# Tuning an antibody against a HesB/YadR/YfhF family protein

The target is a HesB/YadR/YfhF family protein from Bacillaceae.

Target sequence: MTISIDQNAYKWFEKEFEIPKPFFIRLYPQYAGFGDKNKGYSLAFSLETPTIAAQQQEIDGITFYVESNDTWFFDETDVEIKYSDAVQEIIAAYKEHH

Starting antibody Fv, numbered sequentially along each chain: VH: EVQLVQSGAEVKKPGESLKISCRGSGYSYSYPLVGWVRQMPGKGLEWMGIILYLNSFTRYSPSFQGQVTISADKSINTAYLQWSSLKASDTAMYYCARWVISLTFTGYLVDYWGQGTLVTVSS VL: DIQMTQSPSSLSASVGDRVTITCRASQSNRKYLNWYQQKPGKTPKLLIYAASKLESGVPSRFSGSGSGTDFTLTISSLQPEDFATYYCQQFYGILRLSFGQGTKVEIK

Folding the sequences together gives this model.
Amino acid sequence: MTISIDQNAYKWFEKEFEIPKPFFIRLYPQYAGFGDKNKGYSLAFSLETPTIAAQQQEIDGITFYVESNDTWFFDETDVEIKYSDAVQEIIAAYKEHH
Amino acid sequence: EVQLVQSGAEVKKPGESLKISCRGSGYSYSYPLVGWVRQMPGKGLEWMGIILYLNSFTRYSPSFQGQVTISADKSINTAYLQWSSLKASDTAMYYCARWVISLTFTGYLVDYWGQGTLVTVSS
Amino acid sequence: DIQMTQSPSSLSASVGDRVTITCRASQSNRKYLNWYQQKPGKTPKLLIYAASKLESGVPSRFSGSGSGTDFTLTISSLQPEDFATYYCQQFYGILRLSFGQGTKVEIK
């Protein structure tokens, strides 16, 4: 699995948080009773420091990462974090492998 | 279990200094954001400011800028609220609180509150 | 600065009554509005987040609605344990927030 952050999503995080770099954003599955991928779970963000990161990507002082205990949510997919102008929110887009 | 445990009640005189604490426990550490909220007797909740543990970055409410100091010691998961010279008008309950962010909800919320620290400033 | 104005500041009601509390923000809100309940001497308790979503363990008689600048908390049938002060609260980005002045719900 891979994680990509598009330019507009990056800018949204940078502007929304208004904090000095560097900082870390954890991507994790949160049970919410709905969601596109794995029913009952949705992707969530949190300002957290890594414990045991399985995947991470640093972009200009912001590190986006997934903890090793959470990789099950992303198995067999690549995920792109995008900013949707239509809903004015960050969204996740998933692409299957094979 | 997540807990925010605050230091005990304080009775002080005007002009004295004070530093109160808020210690987080019950999680592996991950929430770098803690804020302080004042509630004067019989009054509503007032946001005072927030601190990011990672680099001690603070943001204060305009009403409290220059009135208090917010600090943290991330090695013991503790945030502090400090006055250099207390006034009688500082008499209030002070809460620490933790922020939670969720993409699912595209929102922020305060999901854990400390039990509060009553500060009484009187001559 | 975003200011939150609650209405009414206080109300008296009987058990079983329908109670409506409103909150108006000085600027448009992106669903970052929360509602808290506070009883005397107690820590505030989250009831509603994202304008309309119930926090876990909150009775279904509580509901939230609204968008933009106008938001409503409704208690469909007031219970004895609901006599408390209610606050709306908004975030403007992660680092800035404000509370409404509160609405005290008292026994009639």

All structures and binding effects here are predicted by computation, not measured in a laboratory.

## The heavy-chain loops and light-chain CDR1

The first mutant combines heavy-chain Leu54→Tyr + Ile101→Phe with light-chain Tyr32→Arg. Leu54 rests on target Phe23 and Phe24, Ile101 on Phe45, and Tyr32 only grazes Trp12 and Glu16. It scores above the start and becomes the best design so far. In a shifted pose, Tyr54 meets target Leu47 and Thr49, Phe101 covers Trp12, Phe45 and Ile90, and Arg32 forms salt bridges with Glu16 and Glu89. Hydrophobic burial and charge pairing may both contribute.

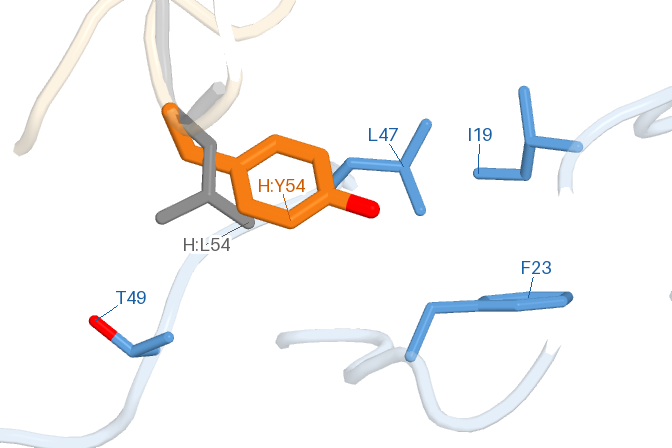
Heavy-chain Leu54→Tyr, with the old side chain in gray overlaid on the new pose, the new one in orange, and target Ile19, Phe23, Leu47 and Thr49 in blue. In every panel, a dashed line is a polar contact in that particular model; a bond that most other predictions lack is treated as absent in the text.

Next come heavy-chain Leu103→Met + Phe105→Gly and light-chain Ile94→Val. Leu103 sits against target Leu43, Ile90 and Ile91, Phe105 brushes Ala32 and Ser42, and Ile94 contacts Glu16 and Phe17. The combination is predicted to be tolerated but is not kept. Met103 occupies much the same hydrophobic patch, Val94 keeps its neighbors, and Phe105 apparently had little to lose.

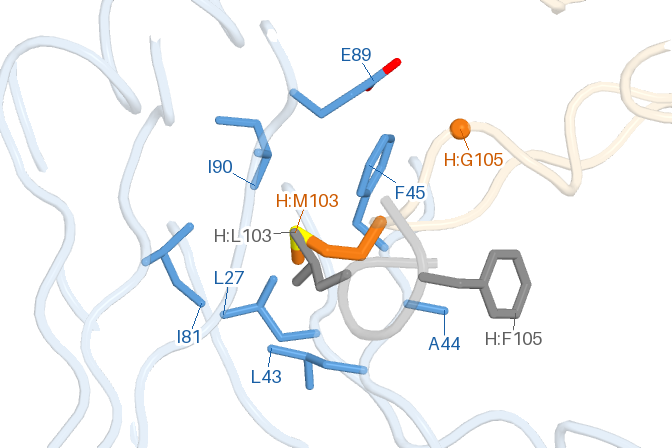
Heavy-chain Leu103→Met + Phe105→Gly, with target Leu43, Phe45, Ile81 and Ile90.

Heavy-chain Tyr29→Phe alters a residue that lies on target Arg26 and Tyr28 and hydrogen-bonds to the Pro29 backbone. The modelled interaction hardly changes, so tyrosine stays. Phe29 retains only the Arg26 contact, suggesting the others are dispensable.

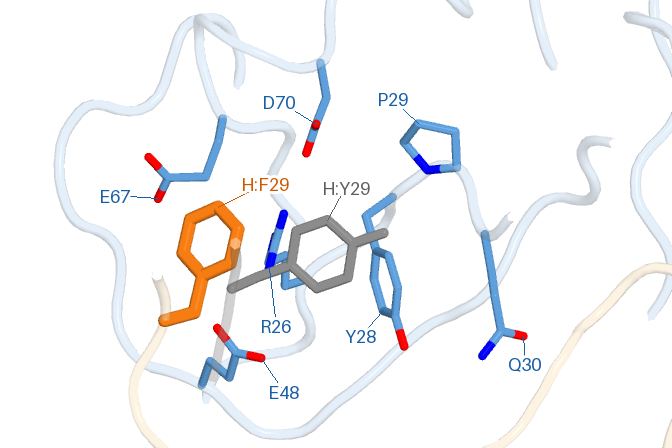
Heavy-chain Tyr29→Phe, with target Arg26, Tyr28 and Pro29.

Heavy-chain Tyr29→Lys revisits that site alongside light-chain Arg30→His, where arginine touches target Gln88 and pairs with Glu89. This scores about level and is set aside. Lys29 pairs with target Glu67 but approaches the positive Arg26, effects that may cancel. His30 hydrogen-bonds to target Gln88.

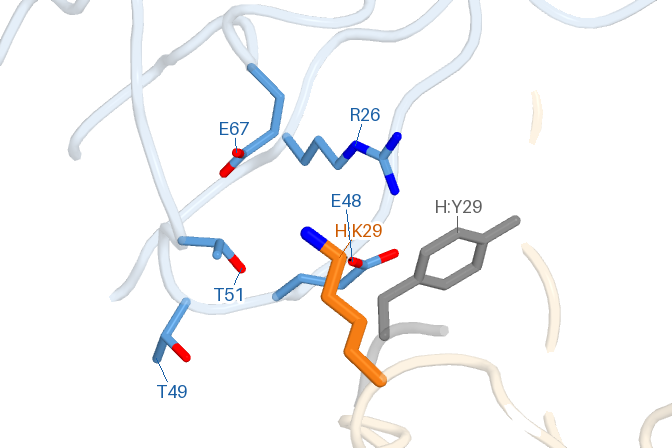
Heavy-chain Tyr29→Lys, overlaid, with target Arg26 and Glu67.

Heavy-chain Arg59→Tyr replaces a salt-bridge partner of target Glu18. The calculation is indifferent, and arginine remains. Tyr59 finds no lasting contact, while heavy-chain Asp111 gains a hydrogen bond to target Gln30. This salt bridge seems nonessential.

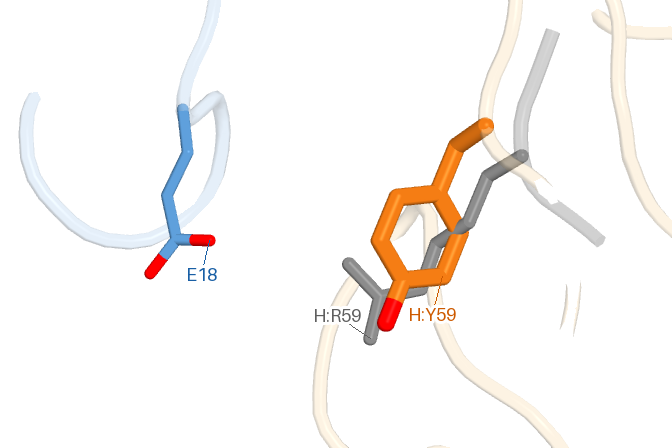
Heavy-chain Arg59→Tyr, with target Glu18.

## Heavy-chain CDR3 and the target's strands

Heavy-chain Leu103→Ile + Thr106→Gly arrives with light-chain Arg30→Tyr. Leu103 occupies the patch around target Leu43, Thr106 leans on Glu89 and Ile91, and Arg30 pairs with Glu89. The predicted effect is neutral, and nothing carries forward. Ile103 adds target Phe45 and Ala92 to its contacts, perhaps offsetting the lost threonine packing and salt bridge.

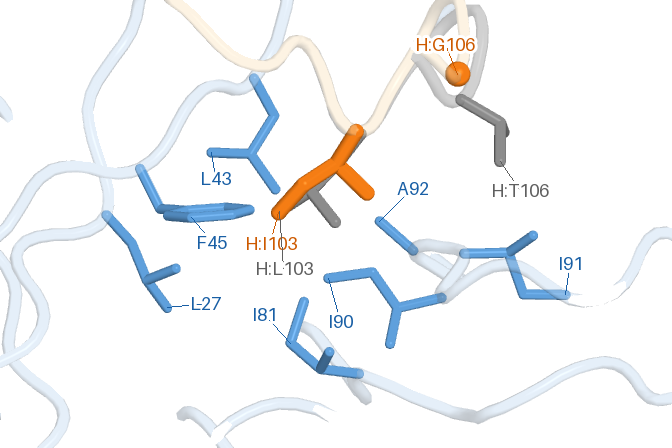
Heavy-chain Leu103→Ile + Thr106→Gly, with target Leu43, Phe45, Ile91 and Ala92.

Heavy-chain Phe101→Tyr adds a hydroxyl to the ring lying against target Trp12, Phe45 and Ile90. The modelled interaction gets stronger, and the substitution is kept. Tyr101 preserves that packing, hydrogen-bonds to target Glu89 and pairs backbone to backbone with Phe45. Tyrosine probably suits a hydrophobic surface with an acidic rim.

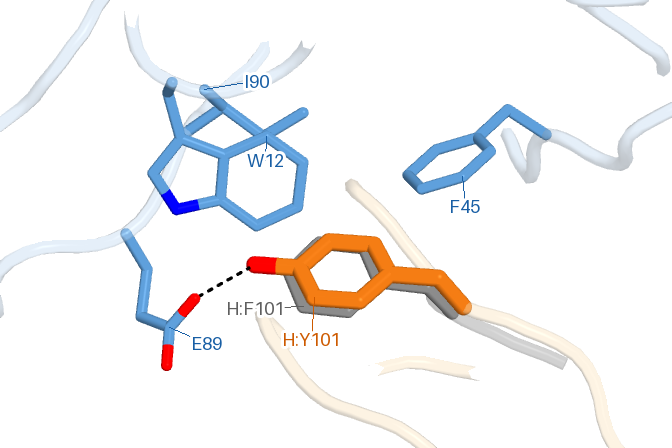
Heavy-chain Phe101→Tyr, with target Trp12, Phe45, Glu89 and Ile90.

Now consider heavy-chain Arg59→Tyr + Arg98→Leu + Leu103→Tyr. Arg59 pairs with target Glu18, Arg98 has no stable target contact, and Leu103 nestles among Leu43, Ile81, Ile90 and Ile91. The calculation disfavors this mutant. The pose moves, and Tyr103 leaves its pocket for target Trp12, Phae45 and Glu89. Its hydroxyl may be costly to bury, although Leu98 could also disturb the loop.

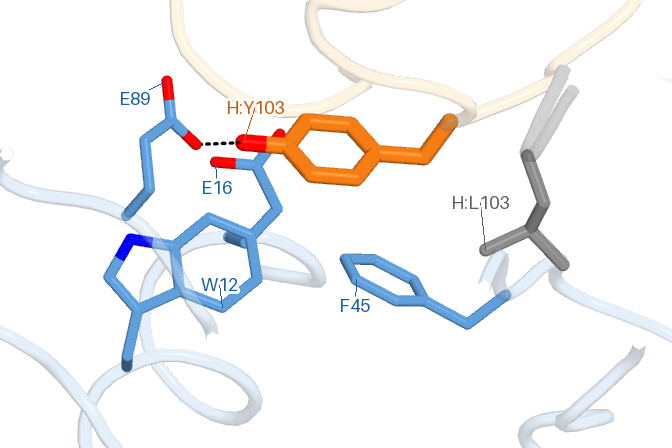
Heavy-chain Leu103→Tyr, overlaid, with target Trp12, Phe45 and Glu89.

Another mutant joins heavy-chain Leu103→Phe + Gly107→Ser to light-chain Ile94→Ser. Leu103 starts in the same pocket, Gly107 has no steady partner, and Ile94 touches target Phe17. Predicted to be advantageous, it becomes the best design so far. Phe103 keeps the backbone bond to target Leu43 and extends its packing to Leu27, Ala44, Phe45 and Ala92. Ser94 makes a backbone hydrogen bond with target Glu16, while Ser107 stays unengaged. Fuller packing is a plausible cause, though it is not isolated.

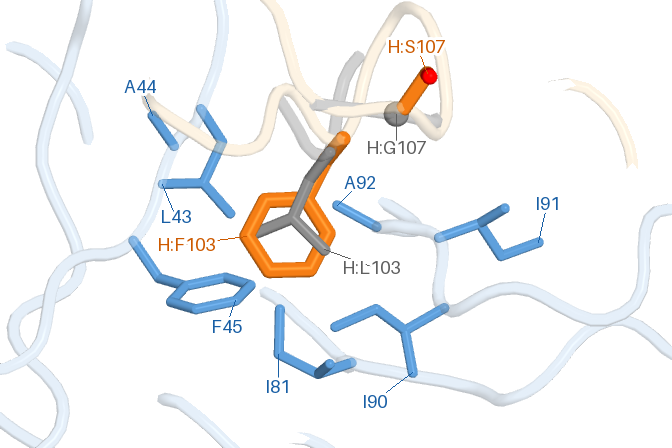
Heavy-chain Leu103→Phe + Gly107→Ser, with target Leu43, Phe45, Ile81 and Ile90.

In heavy-chain Tyr54→Phe + Phe103→Tyr + Asp111→Met, the old residues respectively contact target Leu47 and Thr49, fill the pocket, and skim Gln30. The mutant scores below the best design so far. The pose shifts, Phe54 moves to target Ile19 and Phe23, Met111 makes no steady contact, and Tyr103 holds only Phe45. Both mutants carrying Tyr103 lose the pocket, again suggesting that a hydroxyl fits poorly there.

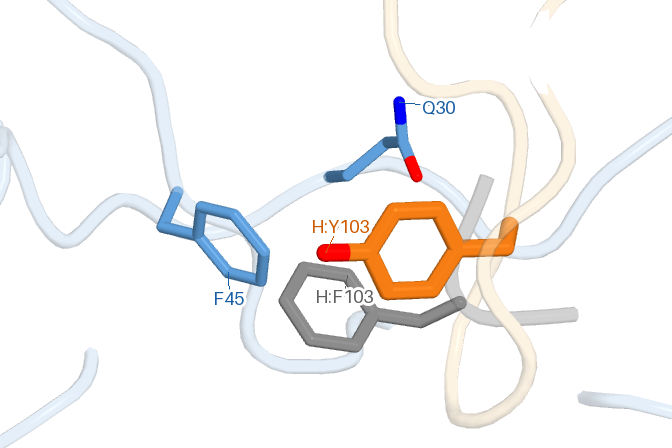
Heavy-chain Phe103→Tyr, overlaid, with target Gln30 and Phe45.

## Around target Glu16 and Glu89

Heavy-chain Tyr29→Ile + Tyr108→Leu removes two rings. Tyr29 by now has no steady target contact, whereas Tyr108 lies against target Glu16 and hydrogen-bonds to it. The modelled interaction gets much weaker. Neither replacement engages the target, and heavy-chain Tyr101 picks up Glu16 while losing a bond to the Ile90 backbone. Since position 29 tolerated earlier changes, losing Tyr108 is the likelier cause.

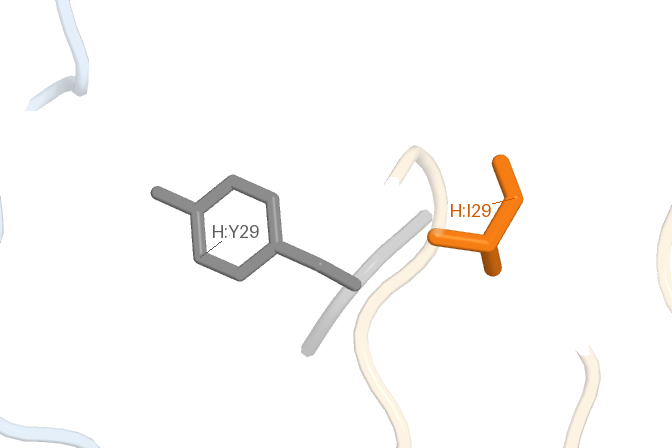
Heavy-chain Tyr29→Ile, overlaid, with no target residue near enough to draw.

Heavy-chain Arg59→Leu is paired with light-chain Arg32→Tyr. Here Arg59 bonds to the backbone of target Phe17 and Glu18, and Arg32 bridges Glu16 and Glu89. The pair is predicted to be severely damaging. Leu59 scarcely reaches target Glu18, and Tyr32 hydrogen-bonds to Glu89 but offers no charge. Replacing Arg59 was neutral earlier, which points toward the lost light-chain salt bridges.

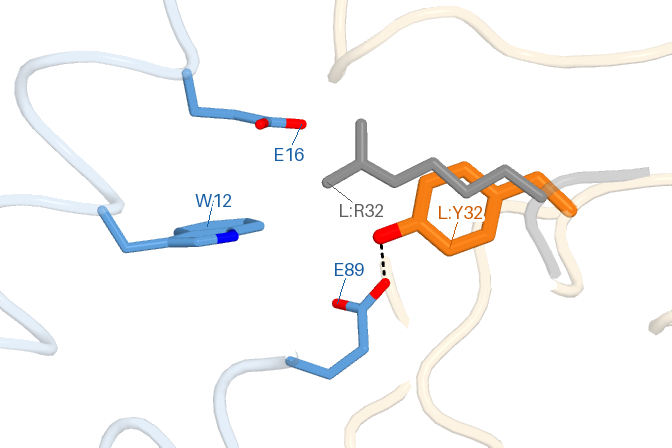
Light-chain Arg32→Tyr, with target Trp12, Glu16 and Glu89.

## The CDR3 loops and their polar surroundings

Heavy-chain Asp111→Val changes a residue in only glancing contact with target Gln30. It scores below the best design so far. Valine's contact is just as marginal, so it does not explain the result. Heavy-chain Tyr108 loses its packing against target Glu16, which may reflect an indirect effect on loop shape.

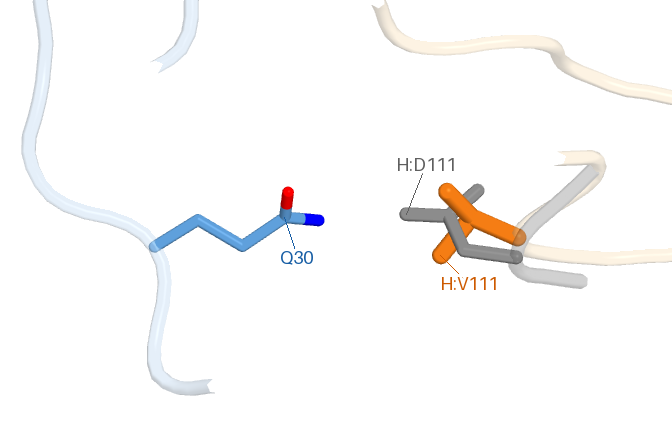
Heavy-chain Asp111→Val, with target Gln30.

Heavy-chain Ser102→Leu + Phe103→Ile replaces a serine that brushes target Gln30, Ser42 and Leu43, along with the pocket-filling ring. The calculation favors this mutant, and both substitutions are kept. Leu102 rests on target Gln30, while Ile103 retains the Leu43 backbone bond and the core of the pocket. Heavy-chain Thr104 gains a hydrogen bond to target Asp36, and heavy-chain Tyr101 regains one to Glu89. The fit of the whole loop may matter more than bulk at position 103.

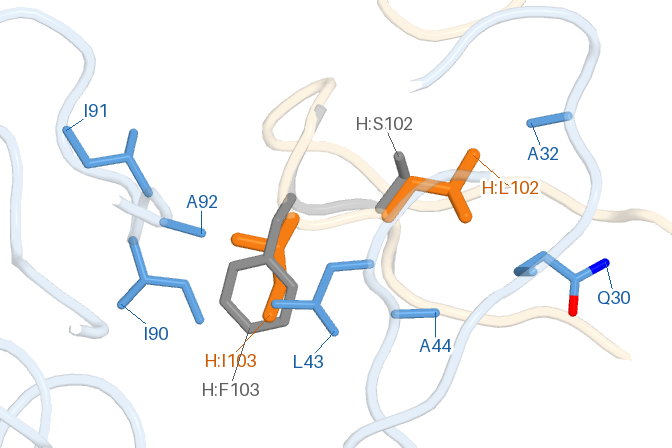
Heavy-chain Ser102→Leu + Phe103→Ile, with target Gln30, Leu43, Ile90 and Ala92.

Light-chain Gly93→Asn adds a side chain where glycine just grazes target Glu16. It is predicted to be tolerated, without gain, and glycine stays. Asn93 contacts target Glu16 and hydrogen-bonds to Glu18, perhaps only repaying the cost of displacing water.

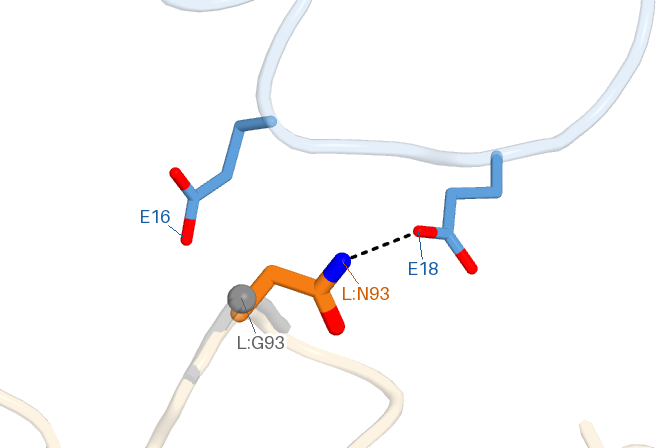
Light-chain Gly93→Asn, with target Glu16 and Glu18.

In heavy-chain Leu33→Val + Tyr101→Phe + Thr104→Glu, Leu33 has no stable target contact, Tyr101 spans target Trp12, Phe45, Glu89 and Ile90, and Thr104 bonds to Asp36 and the Leu43 backbone. The mutant is strongly disfavored by the calculation. Val33 stays unengaged, Phe101 keeps only target Phe45, and Glu104 turns to Ser42 and Tyr94. Undoing the helpful Tyr101 substitution probably hurts, and Glu104 may also be repelled by target Asp36.

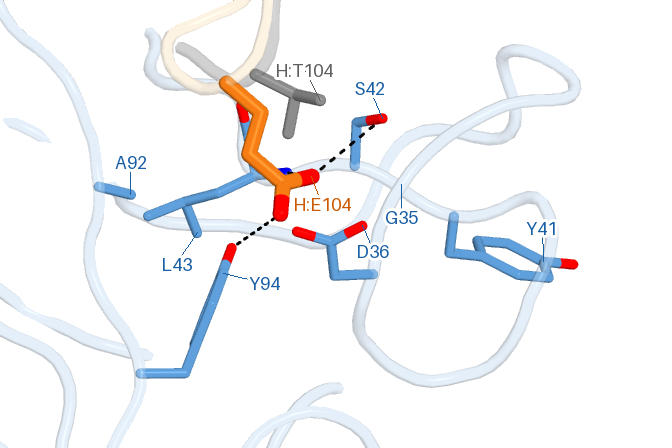
Heavy-chain Thr104→Glu, with target Asp36, Ser42, Leu43 and Tyr94.

## The whole interface

The best design overall scores far above the start and has a confidently predicted interface. It carries heavy-chain Leu54→Tyr + Ile101→Tyr + Ser102→Leu + Leu103→Ile + Gly107→Ser and light-chain Tyr32→Arg + Ile94→Ser.

Final sequence: VH: EVQLVQSGAEVKKPGESLKISCRGSGYSYSYPLVGWVRQMPGKGLEWMGIILYYNSFTRYSPSFQGQVTISADKSINTAYLQWSSLKASDTAMYYCARWVYLITFTSYLVDYWGQGTLVTVSS VL: DIQMTQSPSSLSASVGDRVTITCRASQSNRKRLNWYQQKPGKTPKLLIYAASKLESGVPSRFSGSGSGTDFTLTISSLQPEDFATYYCQQFYGSLRLSFGQGTKVEIK

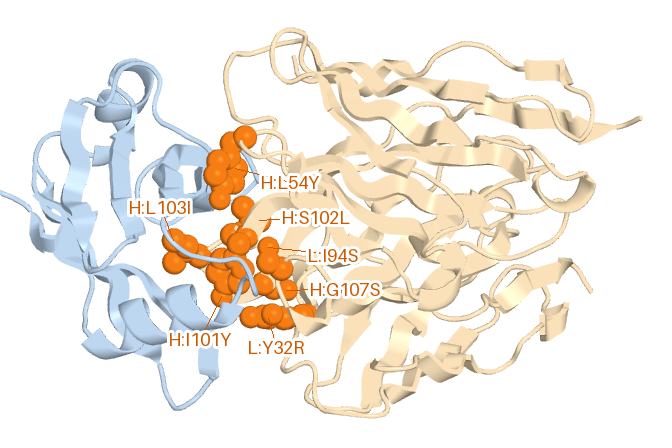
The final complex, with the target pale blue, the binder pale orange, and side chains that differ from the start as orange spheres.

The predictions favor a heavy-chain CDR3 that pairs its backbone with target Leu43 and Phe45. They prefer tyrosine at heavy-chain 101 and a nonpolar side chain at 103, with isoleucine next to Leu102 the best combination tried. Around this core they favor partners for the target's acids: light-chain Arg32 for Glu16 and Glu89, heavy-chain Tyr108 for Glu16, and heavy-chain Thr104 for Asp36, although these three are inferred from combined substitutions.

The calculations argue against removing those partners, replacing heavy-chain Asp111 with a hydrophobic residue and, less certainly, placing tyrosine at heavy-chain 103 or glutamate at 104. Heavy-chain 29 and 59 and light-chain 30 appear more forgiving.